Biochemist: An arginine on one strand of the target lies against two aromatic rings of a nanobody. The target is a bacterial DUF1292 domain-containing protein: MAKKSKEQSFALCIENKECEDLEKRKIYRVLPDDEATQEGYLRIVDDSGEDYLYPESYFVLVELPREAQDALQIAS

The nanobody binder starts as: QLQLVESGGGLVQAGGSLRLSCTASGSAFLMGWFRQGPGKEREFVAVIVVSNGRTYYVDSVKGRFTISRDNAKNTLYLQMNSLKSEDTAVYYCAALTLESGDFDYWGKGTRVTVSS

Folding the sequences together gives this model.
């Protein structure tokens, strides 16, 4: 449904075993990928700016206000 | 500069309850609780989104812990029920601001010991 979104899903990294590209306690942008989610993965934009699949158990999904989303875009 | 001060830790028996508080000197986008048990790395416990009040928890505490916030007092709470020995840890209040997209501000921590 088209509820005007001031928020977007982000992933707080809580685990990074064998994933040297992830930093714990850092927020990453999540791209929609229903097939990945159904298989237990999230499509994450990492620090390289590219997206990859990581286990969903490595993250907590959060919704951030627009101001945070804008700032995180600039910082990454 | 954001300052965070925790309180409310202590010794409690398994099955008991405890409420932690964290007073913040300013605004953040996310506020949350992390904990560090003996010989372990600091781990995520719970986070609240300041603007809309949504909350998120690590699976091991779902249904037992409740994070909440009093906007007027700029105070974060963690209500911990049905405590288990594995909940023994130093609990840290933390905040994420616009600067880096990381939890960059941390309190000194408050110790929670759950005896069985």
């Amino acid at each position: 449904m088209a509820k005007k979104s001031k928020e977007q899903s982000f992933a707080l990294c809580i685990e990074n075993k064998e994933c040297e590209d992830l930093e714990k306690r850092k927020i990453y942008r999540v791209l929609p990928d229903d097939e990945a989610t159904q298989e237990g993965y999230l499509r994450i934009v990492d620090d390289s700016g590219e997206d990859y699949l990581y286990p969903e158990s490595y993250f907590v999904l959060v919704e951030l206000p627009r101001e945070a989303q804008d700032a995180l875009q600039i910082a990454s | 500069q954001l300052q965070l001060v925790e309180s409310g830790g202590g010794l409690v028996q398994a099955g008991g309850s405890l409420r932690l508080s964290c007073t913040a000197s300013g605004s953040a986008f996310l506020m949350g609780w992390f904990r560090q048990g003996p010989g372990k790395e600091r781990e995520f416990v719970a986070v609240i989104v300041v603007s809309n009040g949504r909350t998120y928890y690590v699976d091991s505490v779902k249904g037992r812990f409740t994070i909440s916030r009093d906007n007027a007092k700029n105070t974060l709470y963690l209500q911990m029920n049905s405590l288990k020995s594995e909940d023994t840890a130093v609990y840290y209040c933390a905040a994420l601001t616009l600067e880096s997209g990381d939890f960059d501000y941390w309190g000194k921590g408050t110790r929670v010991t759950v005896s069985s």

What else holds them together?

Structural biologist: Numbering sequentially along each chain, with no antibody scheme, that is target Arg25 against binder Phe34 and Trp106. Binder Phe44 covers target Leu12, Ile14 and Val60, while binder Glu41 and Arg54 form salt bridges with target Lys24 and Glu63. All structures and outcomes here are computed predictions about the interface, not measurements.

Biochemist: If the binder takes R54W and F103I together, are they worth keeping?

Structural biologist: No, predicted binding declines. Originally, Arg54 pairs with target Glu63 and Phe103 rests on target Leu12. The variant cannot be placed reliably, so its contacts are unknown and neither edit can be blamed alone.

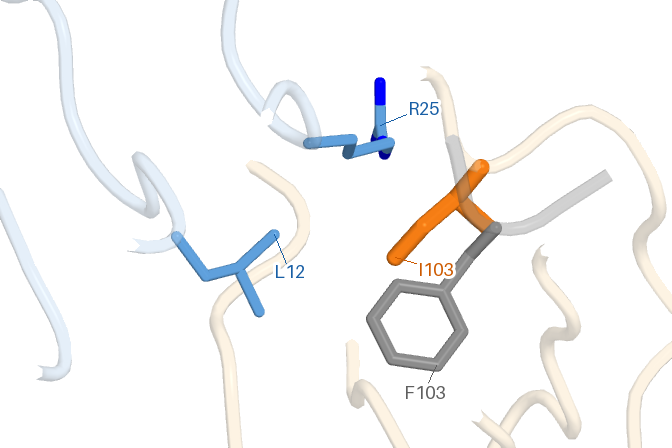
F103I near target Leu12 and Arg25, with the old side chain gray, the new one orange and target residues blue. The close-ups each come from a single predicted structure, whose polar contacts are dashed; the text counts only contacts that most of the models share.

Biochemist: Is the L98P variant going to bind worse than the start?

Structural biologist: No, it is predicted to bind better, and becomes the running best. Leucine lies against Ala68 and Ala71 on the target's helix; proline instead makes a backbone hydrogen bond with target Gln73. Its ring may hold the loop in a suitable shape.

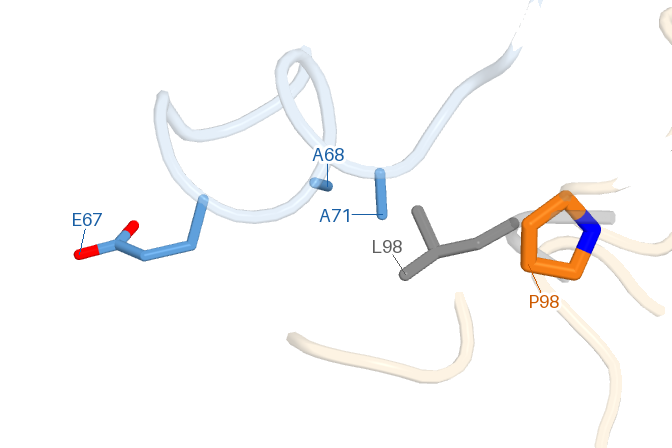
L98P beside target Glu67, Ala68 and Ala71.

Biochemist: Would you keep D102S or drop it?

Structural biologist: Keep it; modelled binding improves greatly. Aspartate touches target Lys26 but sits near the similarly negative Glu23. Serine only grazes these and target Arg25, so relief of repulsion is the likely benefit. Binder Arg54 and Pro98 also gain packing against target Glu63 and Leu72, respectively.

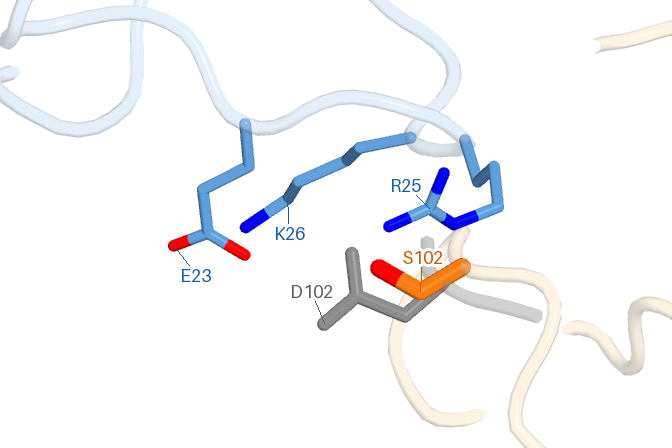
D102S beside target Glu23, Arg25 and Lys26.

Biochemist: Compared with the running best, does F29L with S102N improve binding?

Structural biologist: No, predicted binding is on a par, so the pair is set aside. Leucine meets target Ala68, Ala71 and Leu72 just as phenylalanine does, and asparagine leans more fully on target Lys26 than serine. Binder Arg54 loses its packing on target Glu63, and binder Pro98 its hydrogen bond.

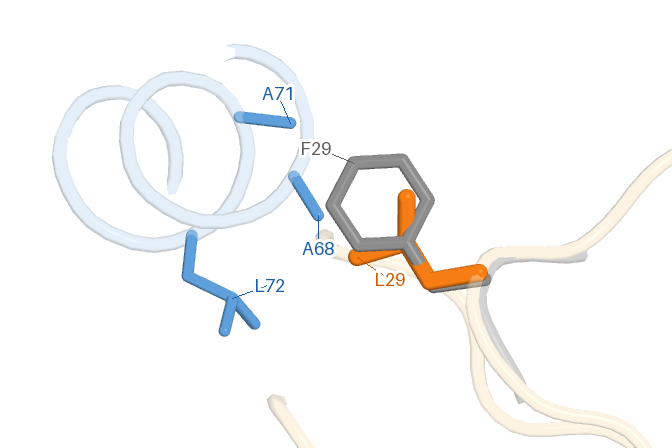
F29L against target Ala68, Ala71 and Leu72.

Biochemist: Does F29L with G53D hurt binding?

Structural biologist: No, the pair is predicted to help, and both carry forward. Leucine keeps target Ala68 and Leu72 but leaves Ala71, and neither residue at binder position 53 has a steady partner. Binder Asn52 gains target Pro65, while binder Arg54 loses packing and Pro98 loses target Leu72 and Gln73. These contacts don't explain the gain or single out either edit.

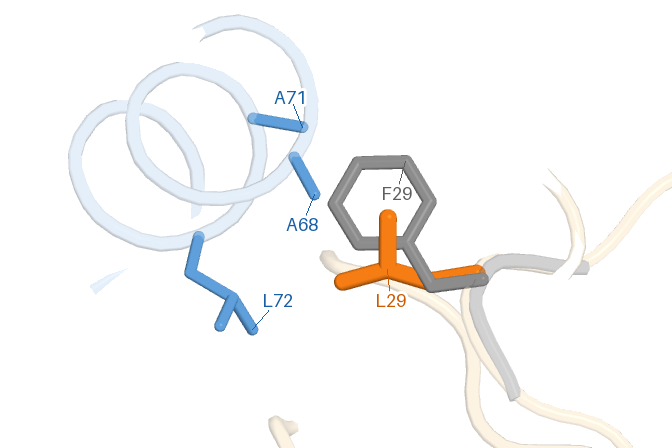
F29L with target Ala68, Ala71 and Leu72.

Biochemist: Assess whether S51G with S100D damages binding.

Structural biologist: It doesn't; computed binding improves, and both join the running best. Ser51 skims target Pro65, Glu67 and Ala68, and glycine only Pro65. Binder position 100 brushes target Lys26 either way. Binder Asn52 trades target Pro65 for a hydrogen bond to the Glu63 backbone, and binder Arg54 packs against that glutamate again. Glycine's flexibility might allow this, but the edits' effects can't be separated.

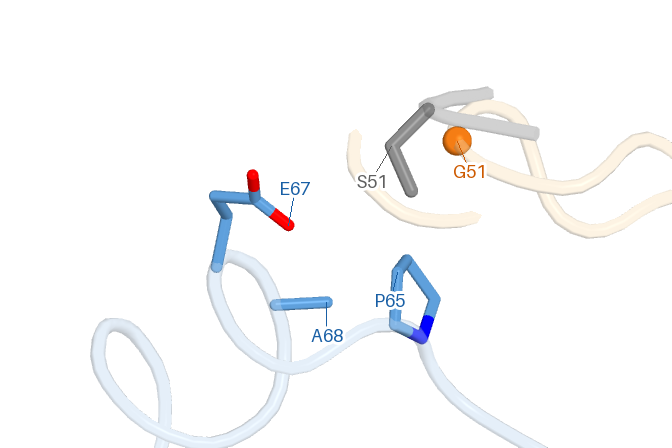
S51G near target Pro65, Glu67 and Ala68.

Biochemist: Would V49L be worth adopting?

Structural biologist: No, predicted binding falls sharply. Valine sits against target Leu64 and Pro65, whereas leucine meets Val62 and Leu64, and binder Asn52 loses its hydrogen bond. Both side chains are hydrophobic, so shape probably matters: the longer one may displace the adjoining loop.

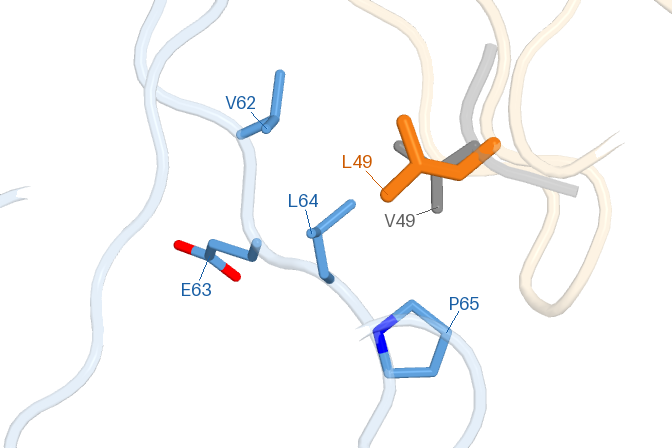
V49L beside target Val62, Glu63, Leu64 and Pro65.

Biochemist: Is the S102K variant going to bind worse?

Structural biologist: No, about equally in the prediction, so serine stays. Lysine keeps serine's contact with target Lys26 and adds a salt bridge to Glu23. The cost of taking water from the charges may cancel their attraction.

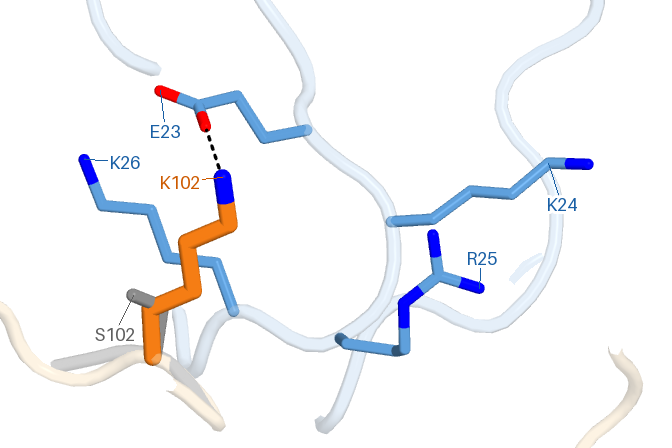
S102K near target Glu23, Lys24, Arg25 and Lys26.

Biochemist: Keep N52R, or drop it?

Structural biologist: Drop it; modelled binding suffers. Arginine reaches target Pro65 and pairs with Glu67, but gives up asparagine's hydrogen bond to the target's Glu63 backbone. Binder Arg54 also loses its salt bridge to that glutamate, suggesting the old contacts are worth more than the new.

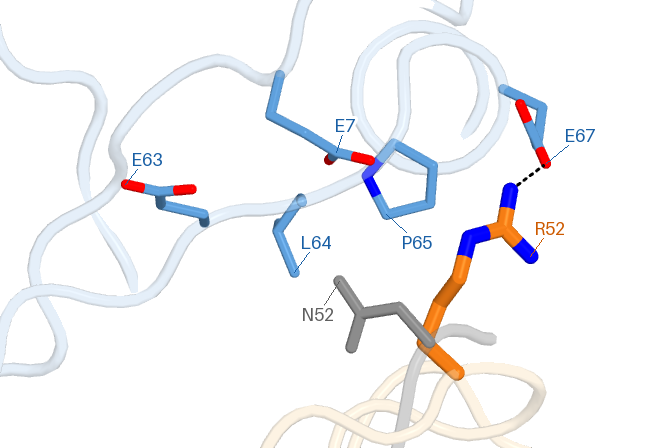
N52R near target Glu63, Pro65 and Glu67.

Biochemist: Does the S102Q variant improve on the running best?

Structural biologist: No, expected binding is level, and serine remains. Glutamine also touches target Lys26, and adds a hydrogen bond to Glu23 with no evident benefit.

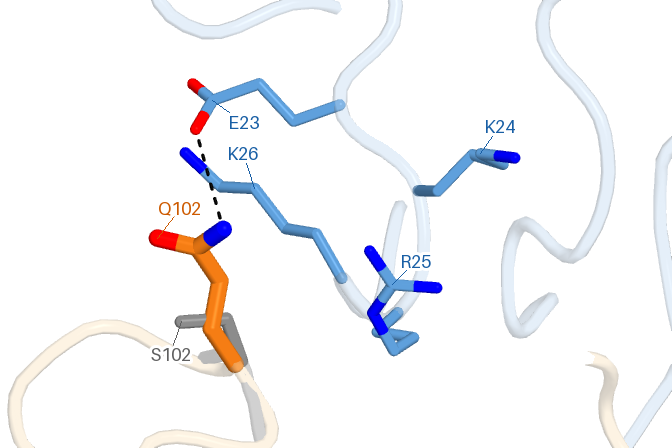
S102Q beside target Glu23, Lys24, Arg25 and Lys26.

Biochemist: Does T97N hurt binding?

Structural biologist: No, it helps in the prediction and is carried forward. Neither threonine nor asparagine steadily touches the target, so the effect is presumably indirect. Binder Leu29 shifts from target Leu72 to Ala71, binder Leu30 gains target Leu64, and the backbone of binder Arg42 hydrogen-bonds to target Arg25. Binder Pro98 and Ser102 ease away from target Ala71 and Lys26.

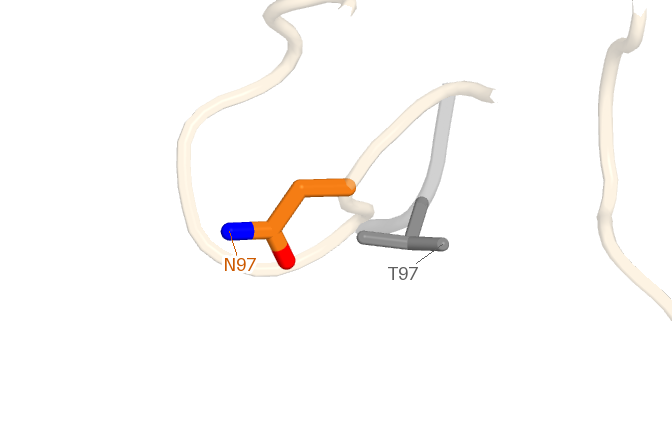
T97N, with no target residue close enough to be drawn.

Biochemist: Assess whether L29Y damages binding.

Structural biologist: It doesn't; computed binding is stable, and leucine stays. Tyrosine retains target Ala68 and Ala71 and adds Glu67, while binder Pro98 gains target Ala71 and Leu72. Covering more of this helix apparently adds little.

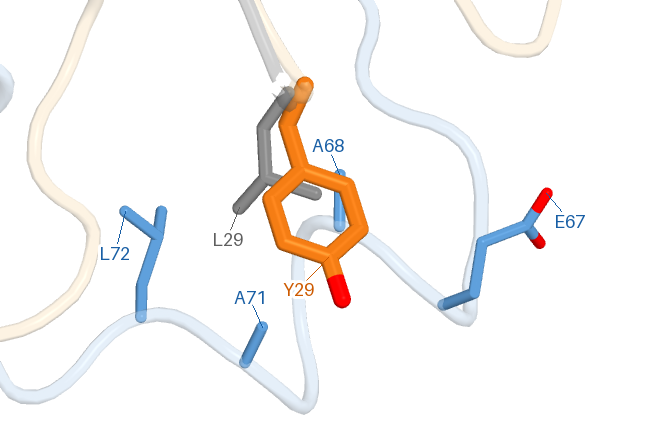
L29Y against target Glu67, Ala68, Ala71 and Leu72.

Biochemist: If S102A were adopted, would it be worth keeping?

Structural biologist: Not especially; predicted binding barely changes, so it is left out. Alanine rests on target Lys26, where serine now only grazes Glu23, Arg25 and Lys26. Serine's hydroxyl seems dispensable.

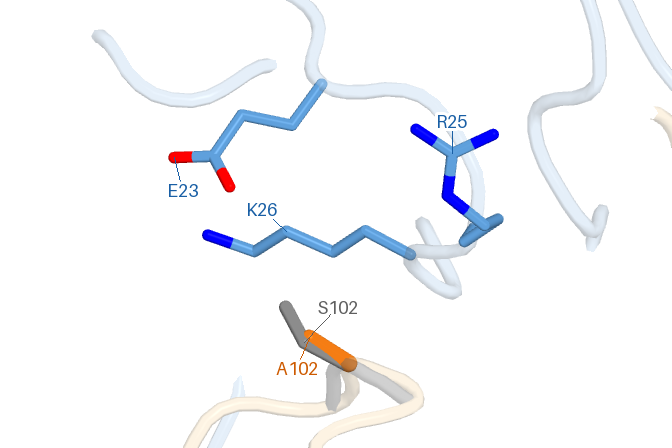
S102A near target Glu23, Arg25 and Lys26.

Biochemist: With T97N in place, is S102K going to bind worse?

Structural biologist: No, again about equally by prediction, and serine is retained. Lysine replaces those glancing contacts with packing on target Lys26 and a salt bridge to Glu23. Attracting that glutamate seems to matter much less than not repelling it.

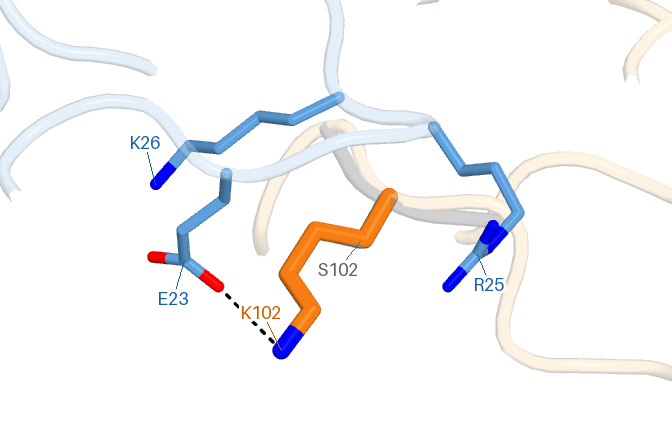
S102K beside target Glu23, Arg25 and Lys26.

Biochemist: Would you keep or drop E99Y with G101L?

Structural biologist: Drop them; modelled binding suffers badly. Binder position 99 swaps a faint touch on target Gln73 for one on Ala75. Leucine preserves glycine's backbone hydrogen bond with target Ile27 and presses against Lys26 and Leu72. Despite gains elsewhere, including a salt bridge from binder Arg54 to target Glu7, binder Leu30 loses target Leu64. Binder Pro98 also loses its bond to target Gln73, which the running best has recovered. Added bulk may distort the loop, though either edit could be responsible.

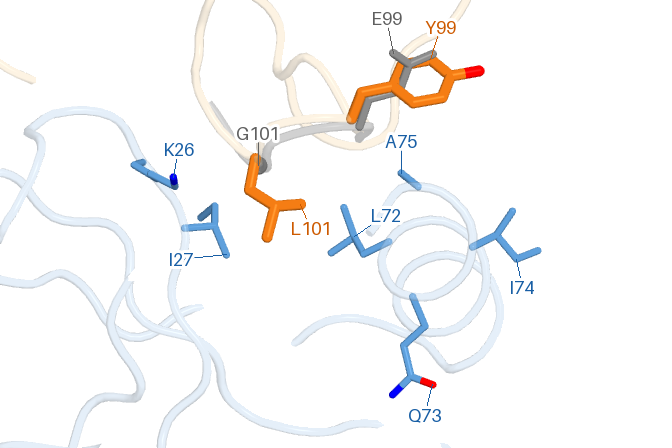
E99Y and G101L near target Lys26, Ile27, Leu72, Gln73 and Ala75.

Biochemist: Against the running best, does L29K improve binding?

Structural biologist: No, predicted binding is comparable, so leucine remains. Lysine touches the same target Ala68 and Ala71, plausibly through its hydrocarbon stem. Binder Arg54 switches its salt bridge from target Glu63 to Glu7, which binder Asn52 also hydrogen-bonds.

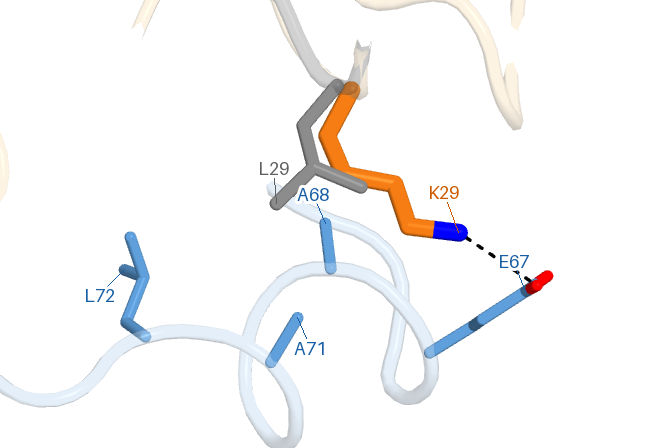
L29K beside target Glu67, Ala68, Ala71 and Leu72.

Biochemist: Which design is best overall?

Structural biologist: The one carrying F29L, S51G, G53D, T97N, L98P, S100D and D102S. It has a confidently modelled interface and is predicted to bind far better than the start.

Its sequence is: QLQLVESGGGLVQAGGSLRLSCTASGSALLMGWFRQGPGKEREFVAVIVVGNDRTYYVDSVKGRFTISRDNAKNTLYLQMNSLKSEDTAVYYCAALNPEDGSFDYWGKGTRVTVSS

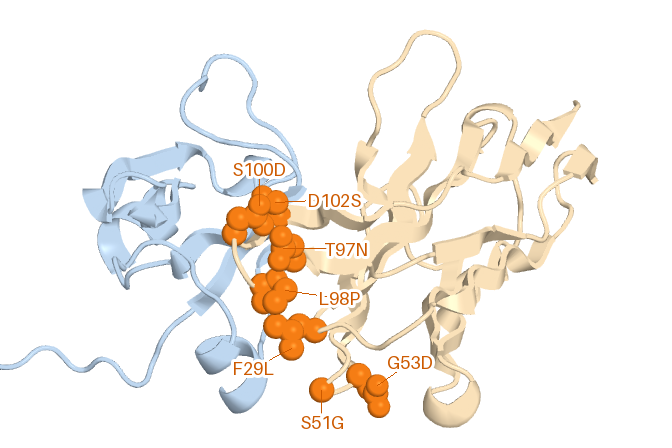
The final complex, with the target pale blue, the binder pale orange and side chains that differ from the start as orange spheres.

Biochemist: So what does this target want from a binder?

Structural biologist: The predictions favor aromatic side chains on its strands: binder Phe34, Phe103 and Trp106 around target Arg25, and binder Phe44 and Tyr56 over target Leu12, Val60 and their neighbors. Aliphatic binder Leu30 and Val49 cover target Leu64, and binder Leu96 covers target Ile27. Binder Glu41 supplies a negative partner for target Lys24, while binder Asn52, Arg54 and Tyr56 hold target Glu63. Backbone hydrogen bonds join binder Pro98, Gly101 and Phe103 to target Gln73, Ile27 and Arg25, respectively.

On the binder, the predictions also favor proline at 98, asparagine at 97 and no negative charge at 102, where small, polar and positive residues do about equally well. Position 29 accepts varied side chains. They disfavor leucine at 49, arginine at 52, the bulky pair at 99 and 101, and R54W combined with F103I.